The target is holo-[acyl-carrier-protein] synthase from Lactobacillales: MILGHGVDVQSITAVAKVVERQARFPATILTTAEMALYDRKRGKHQNEFLTGRFSAKEAFSKAIGTGMSQGLGWHDLEIVTGESGEPVFVKYPNQEEIRVHVSISHSADTVFTSVILEREDER

The starting design is an 89-residue minibinder: DERLFRDTREFVSLFFDEEFVELFLRRFRDIYERGEVVTRSLFRVVRDVGRRTGQLDDEEVFVMAPLYVVHLRRYGFDLSFDFSFALNQ

Predicted structure:
Amino acid sequence: MILGHGVDVQSITAVAKVVERQARFPATILTTAEMALYDRKRGKHQNEFLTGRFSAKEAFSKAIGTGMSQGLGWHDLEIVTGESGEPVFVKYPNQEEIRVHVSISHSADTVFTSVILEREDER
Amino acid sequence: DERLFRDTREFVSLFFDEEFVELFLRRFRDIYERGEVVTRSLFRVVRDVGRRTGQLDDEEVFVMAPLYVVHLRRYGFDLSFDFSFALNQ
């Protein structure tokens, strides 16, 4: 059963400009583990990584809805890179009840993200 | 109310200088007192303060506005990440 769906579109250049002006921005969005991955990136790839993670967290917040997102902070969500390079949510609320699917696509300066929340099957 | 404004000042101060903070809080208090803390009004306050102070351009507002939404949701405001009203009019 699909519990929610959220999409987001974000400009890599706009995010990069914010980072240049507000040095605290990456750490506000990214967990410590995500920051470690971010710090290994260089140039364009660093901005692309941050934009993708930021956009995915926005898409998650849209998917879960305002009533369930109250008090949800940026660090309550964590995304790792899977074995095939795919993004995977590993920290999020209600993990016993919710399975998360995420897709992140890039085209020129734009990042597109989609998050689907699915009811976790119970035994 | 005092906790909301104290915490909001602290939040905005993480990113912006005193000029931005003071102007933002003045305009935020105005929409708060009118009962108008909704997504559209919040976005416009951030944008207008960014323009006045030169510290955010219009594209950067779309990046920073979600951080204000997350902050203010903690105080019970019904805010969303839907900024489509600000796109291509």

The binder lays helix 4 across a hydrophobic patch formed by the target's V18, F25, F54 and W74, with acidic side chains facing the target's K17 and R21 at one end. Structures and binding outcomes here are all computed, not measured. Each candidate is built on the reference, the best design so far, initially the starting one. Substituted residues are the binder's, and the partners they touch are the target's.

The first candidate carries Q55W, L56Y and R73Q. Q55 makes a backbone hydrogen bond with R21, L56 grazes R21, and R73 hydrogen-bonds to S61 and S69. Predicted binding deteriorates sharply, and no reliable pose emerges. Glutamine may be too short to reach the serines.

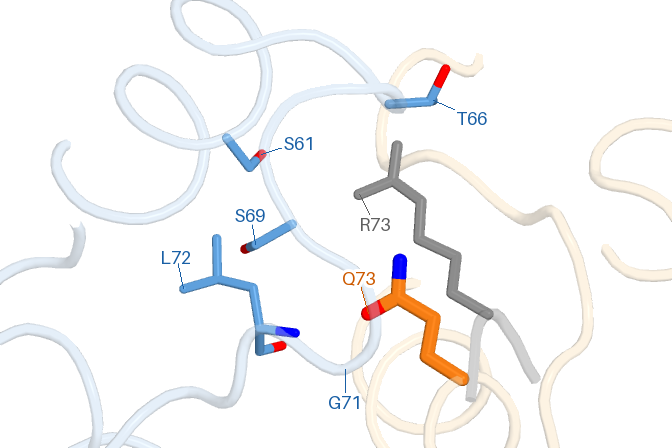
R73Q near target S61, T66 and S69, with the old side chain gray, the new one orange and target residues blue. The close-ups each come from a single predicted structure, whose polar contacts are dashed; the text goes by what most predictions agree on, which may be fewer bonds.

Next come E59R, F62Y and G76N. E59 packs against A14 and pairs with K17, F62 has no stable partner, and G76 brushes Q70. The modelled hold loosens greatly, leaving the placement uncertain. Arginine facing K17 probably turns attraction into repulsion.

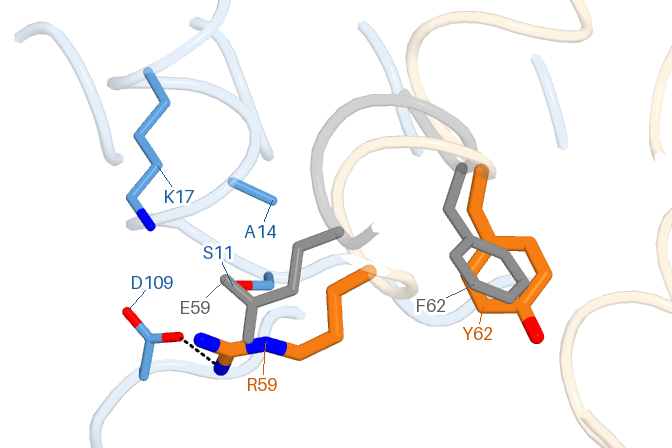
E59R and F62Y near target A14 and K17.

E59D, P66G and F81Y alter that same glutamate, a proline resting on F54, E58 and W74, and a ring contacting E58, S61, K62 and W74. The predicted interaction loses much of the reference's strength. D59 keeps the salt bridge, but G66 only skims E58, and Y81 retains just K62, adding a backbone hydrogen bond. Reduced packing around W74 is a likely cost.

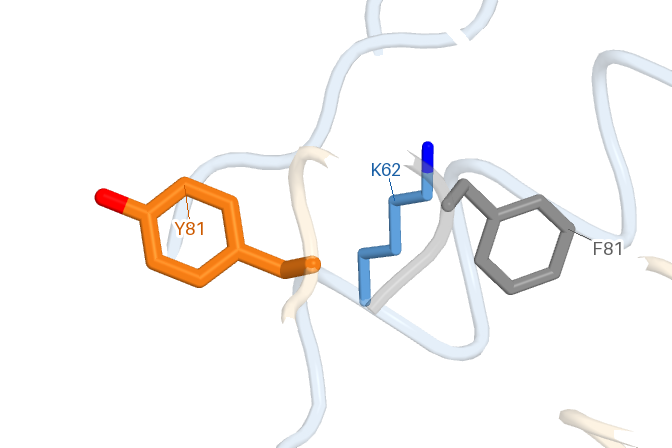
F81Y beside target K62, with the old binder laid onto the new pose.

Q55L and L56F change the loop beside R21, while F81M replaces the ring by W74. Computed binding is far weaker, with no dependable pose. Flexible methionine may fill the ring's place poorly.

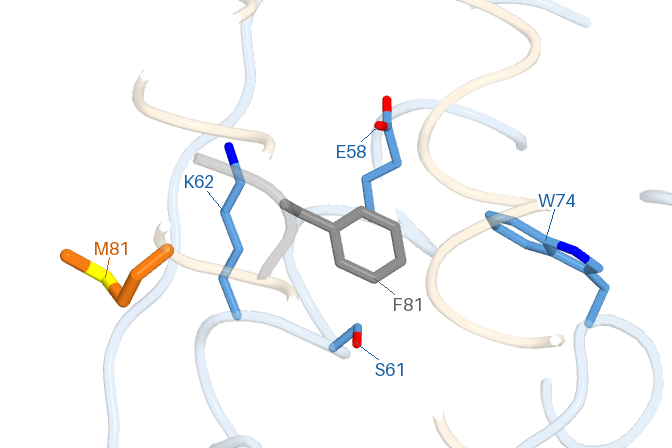
F81M overlaid near target E58, S61, K62 and W74.

Another candidate combines L14V, M64E and L67V. L14 contacts R24, M64 covers V18 and F25, and L67 reaches F25, I29, F54 and W74. It is predicted to perform far worse than the reference and finds no clear placement. A carboxylate against the hydrophobic patch is a plausible culprit.

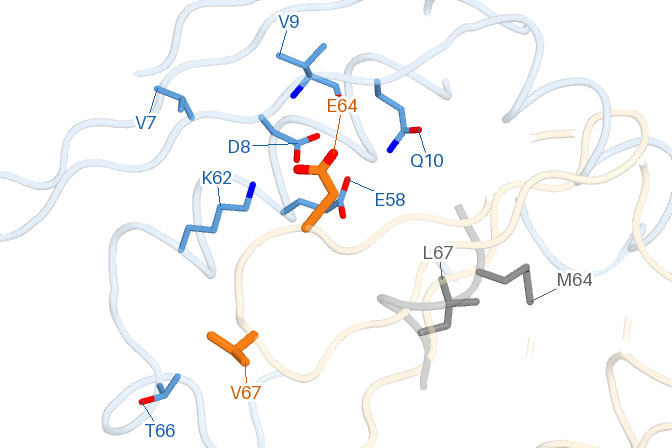
L67V and M64E overlaid near target Q10, E58 and K62.

F16M, L56F and F81L change residues lying against Q22, R21 and the W74 region, respectively. Modelled binding deteriorates severely. None of the new side chains holds a contact, and binder M64 and L67 lose F25 and I29, respectively. The two lost rings may have steadied the interface's edges.

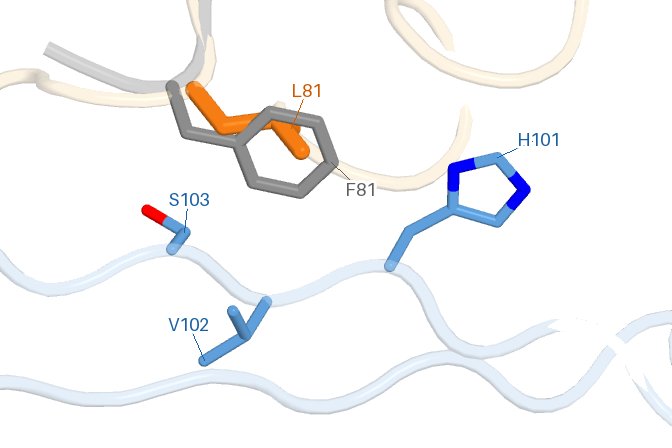
F81L near target H101, V102 and S103, with the old binder laid onto the new pose.

L56F and F81E, at positions just described, accompany E60Q. E60 lies against K17, V18 and R21, forming a salt bridge with the arginine. The predicted hold loosens drastically, and the pose is unresolved. Glutamine gives up the charge pairing, while E81 could be repelled by target E58.

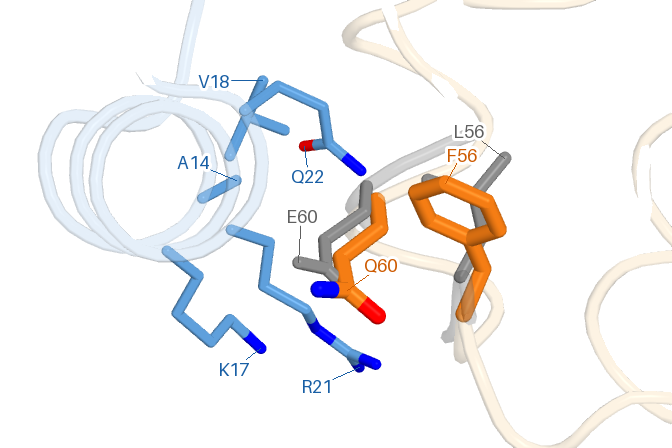
E60Q and L56F overlaid near target K17, V18 and R21.

D57A, E59K and L67G replace both salt-bridge partners of K17 and the leucine on the hydrophobic patch. The computed interaction loses a great deal of strength, with no trustworthy pose. Removing both electrostatic attraction and nonpolar surface probably explains this.

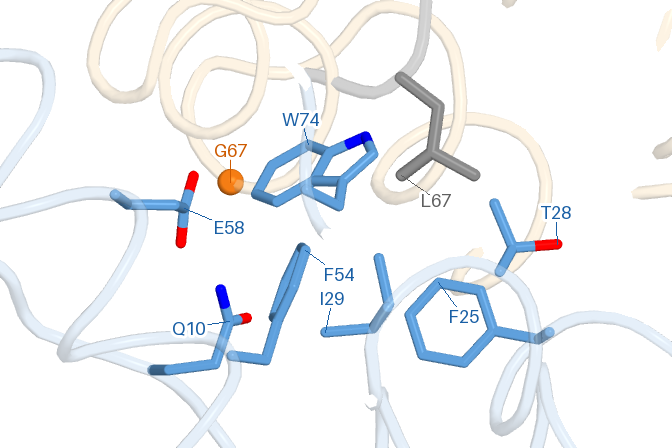
L67G overlaid near target F25, I29, F54 and W74.

E59Q and R73S, at the residues bonding to K17 and the serines, join V63W. V63 nestles among A14, V15, V18, F25 and F54. Computed binding is much weaker, and no placement is convincing. Tryptophan is probably too large for this hollow.

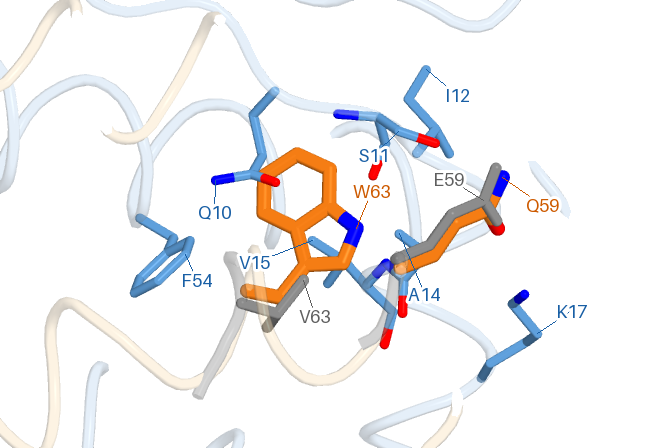
V63W and E59Q overlaid near target A14, V15, K17 and F54.

In L56F, R73V and D78H, the serine-bonding arginine changes along with residues that lightly touch R21 and T66. The candidate performs far worse in prediction, without a settled pose. Valine's side chain cannot hydrogen-bond, which may contribute.

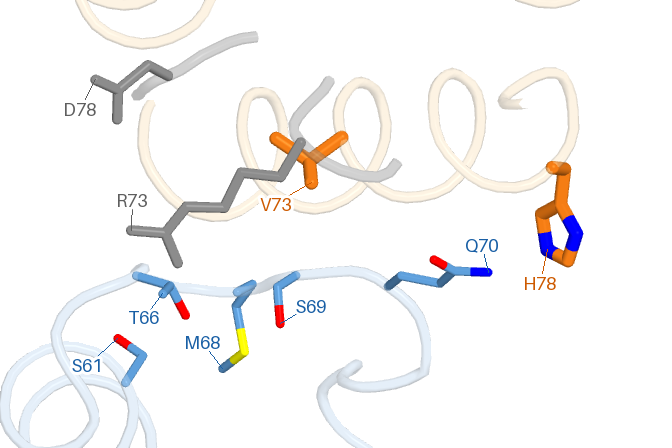
R73V and D78H near target S61, T66 and S69.

E59K, P66L and F81I affect a partner of K17 and two residues bordering W74. Predicted binding deteriorates heavily, and the binder's position is uncertain. Lysine may repel K17, and leucine may crowd the proline's niche.

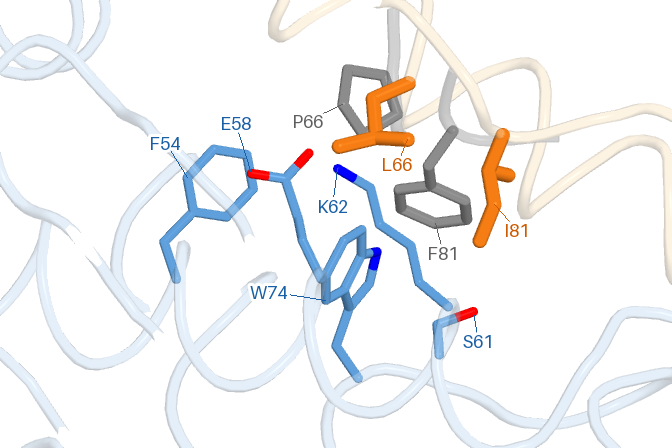
P66L and F81I overlaid near target F54, E58 and W74.

L56Y, L67T and R74N change the leucine on the patch and residues grazing R21 and G73. The modelled hold loosens considerably, with no reliable pose. Threonine's hydroxyl may be unwelcome among the target's aromatic rings.

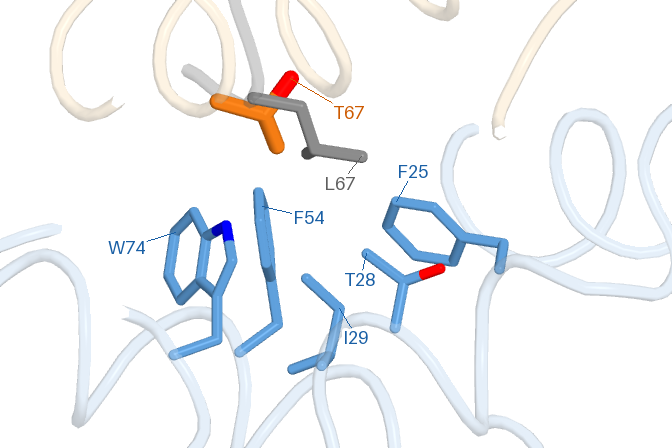
L67T near target F25, I29, F54 and W74.

L56V, D57E and V63I are conservative substitutions beside R21, opposite K17 and in the hydrophobic hollow. The predicted interaction loses strength against the reference. V56 still brushes R21, E57 switches its salt bridge to R21, and I63 adds Q10 to the valine's contacts. However, binder M64 loses F25, and L67 loses I29 and F54, suggesting that helix 4 sits less snugly.

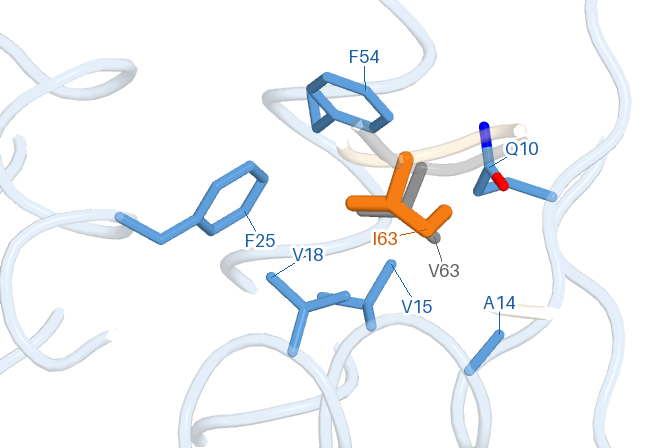
V63I among target Q10, A14, V15, V18, F25 and F54.

F15E changes a ring lying on Q22, R24 and T28, alongside L67I on the patch and R73S by the serines. Computed binding is far weaker, and no pose is dependable. Losing both the ring's packing and the arginine's reach could account for it.

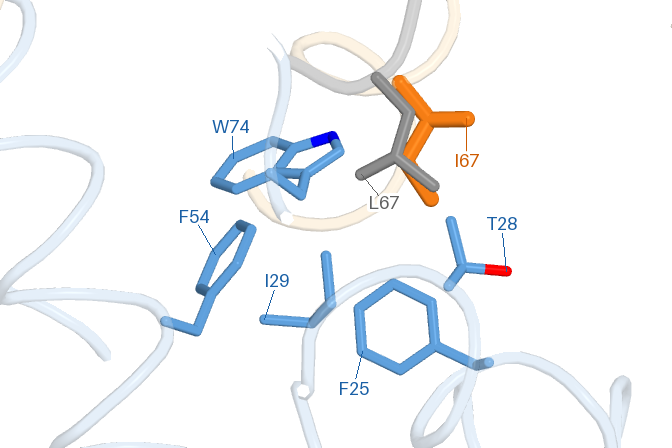
L67I near target F25, I29, F54 and W74.

F15V, E60R and F81Y alter that same ring, the glutamate paired with R21, and the ring by W74. Predicted performance is far below the reference, with the placement unresolved. R60 would bring positive charge up against target K17 and R21, a likely penalty.

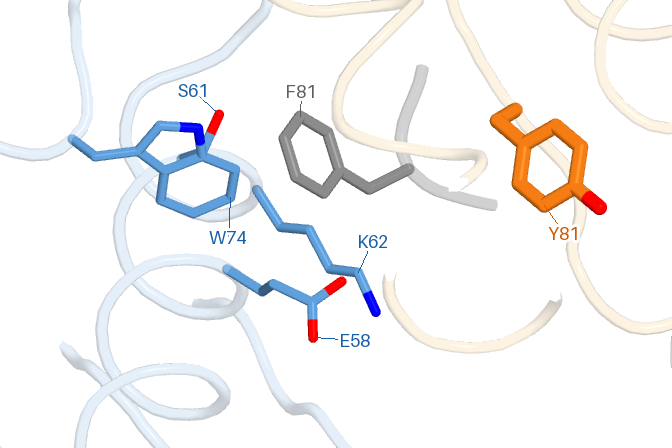
F81Y overlaid near target E58, S61, K62 and W74.

F15M and E60H revisit the contacts with Q22 and R21, and V70L enlarges a residue touching W74. Modelled binding deteriorates greatly, with no clear pose. Histidine is probably a poor substitute for the salt-bridging carboxylate.

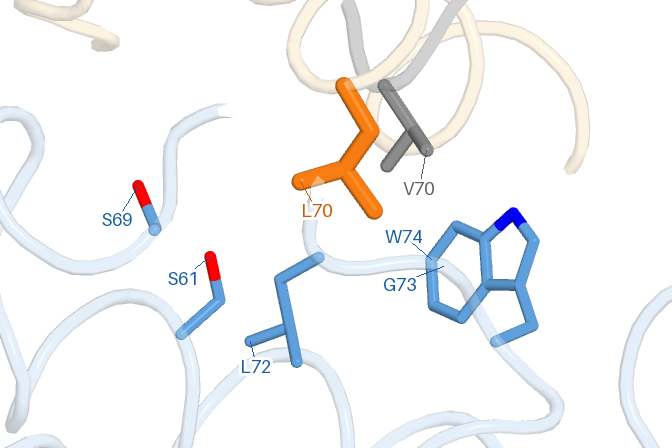
V70L overlaid near target S69, L72 and W74.

Next are L14M, Q55R and L72F. L14 rests on R24, Q55 makes its backbone bond with R21, and binder L72 has no stable partner. The predicted hold tightens, and this candidate becomes the reference. M14 only skims R24 and T28, R55 keeps the backbone bond, and F72 stays clear of the target, while binder F81 loses E58. These contacts do not explain the gain, and no single substitution can be credited.

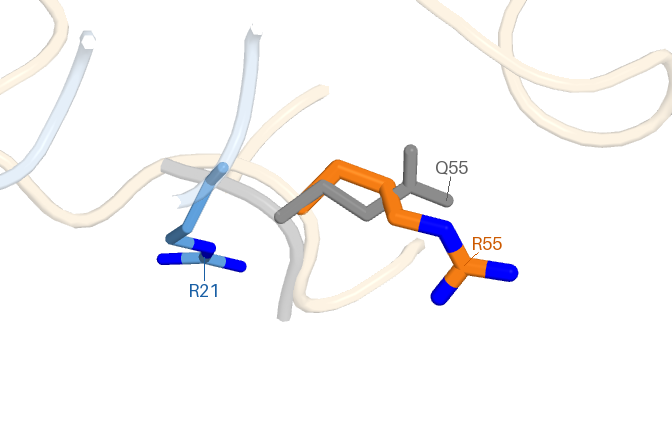
Q55R beside target R21.

On this background come S13R, L67V and Y68F. S13 and Y68 have no lasting target contact, whereas L67 spans the hydrophobic patch. The computed interaction gains strength, and all three are carried into the new reference. R13 and F68 remain without partners, and V67 contacts only F25. Binder F81 packs against E58 and W74 but releases K62, and R73 firms up its hydrogen bonding to S61 while leaving T66. The helix may have reseated, though the cause is not isolated. L67V also appeared in the much weaker candidate with L14V and M64E, so its companions evidently matter.

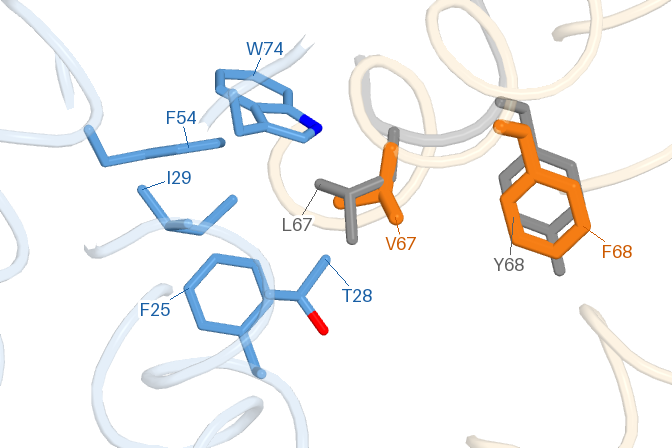
L67V and Y68F near target F25, I29, F54 and W74.

F16L, V70I and R73Y change the contacts with Q22, W74 and the serines, where R73 also makes a backbone hydrogen bond with Q70. Computed binding is much weaker than the reference's. L16 only grazes Q22, I70 keeps W74, and Y73 leans on S69 without the hydrogen bonds. Binder P66 and F81 both lose W74, suggesting that this end of the interface has come loose.

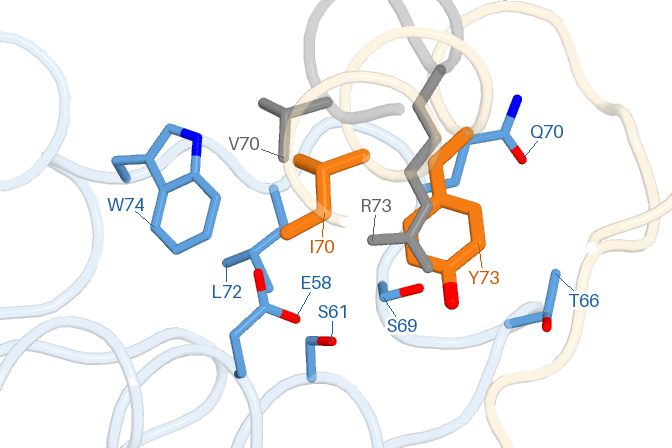
R73Y and V70I near target S61, S69, Q70 and W74.

The best design carries S13R, L14M, Q55R, L67V, Y68F and L72F, and is predicted to bind far better than the start, with a confidently modelled interface: DERLFRDTREFVRMFFDEEFVELFLRRFRDIYERGEVVTRSLFRVVRDVGRRTGRLDDEEVFVMAPVFVVHFRRYGFDLSFDFSFALNQ

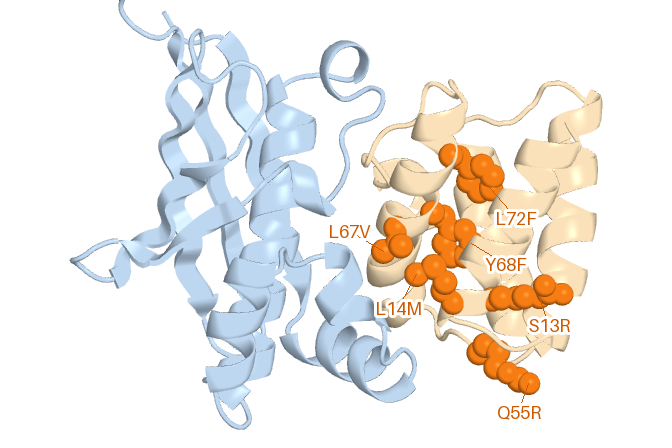
The final complex, with the target pale blue, the binder pale orange and side chains that differ from the start as orange spheres.

Substitutions always came in groups, so preferences at single positions are inferences. The predictions favor a nonpolar face on binder helix 4, with compact V63 in the hollow, M64 and V67 against target F25, and P66 and V70 against target W74. They favor acidic binder residues at 57, 59 and 60 opposite the target's K17 and R21, with the backbone at binder 54 and 55 bonding to R21. At the edges they favor phenylalanine at binder 15, 16 and 81, and arginine at 73 to reach the target's S61 and S69. They disfavor neutralizing or reversing the acidic cluster, putting polar groups on the hydrophobic face, and adding bulk at binder 63. Both predicted gains leave those acids, rings and R73 intact, and mostly change positions with little side-chain contact with the target.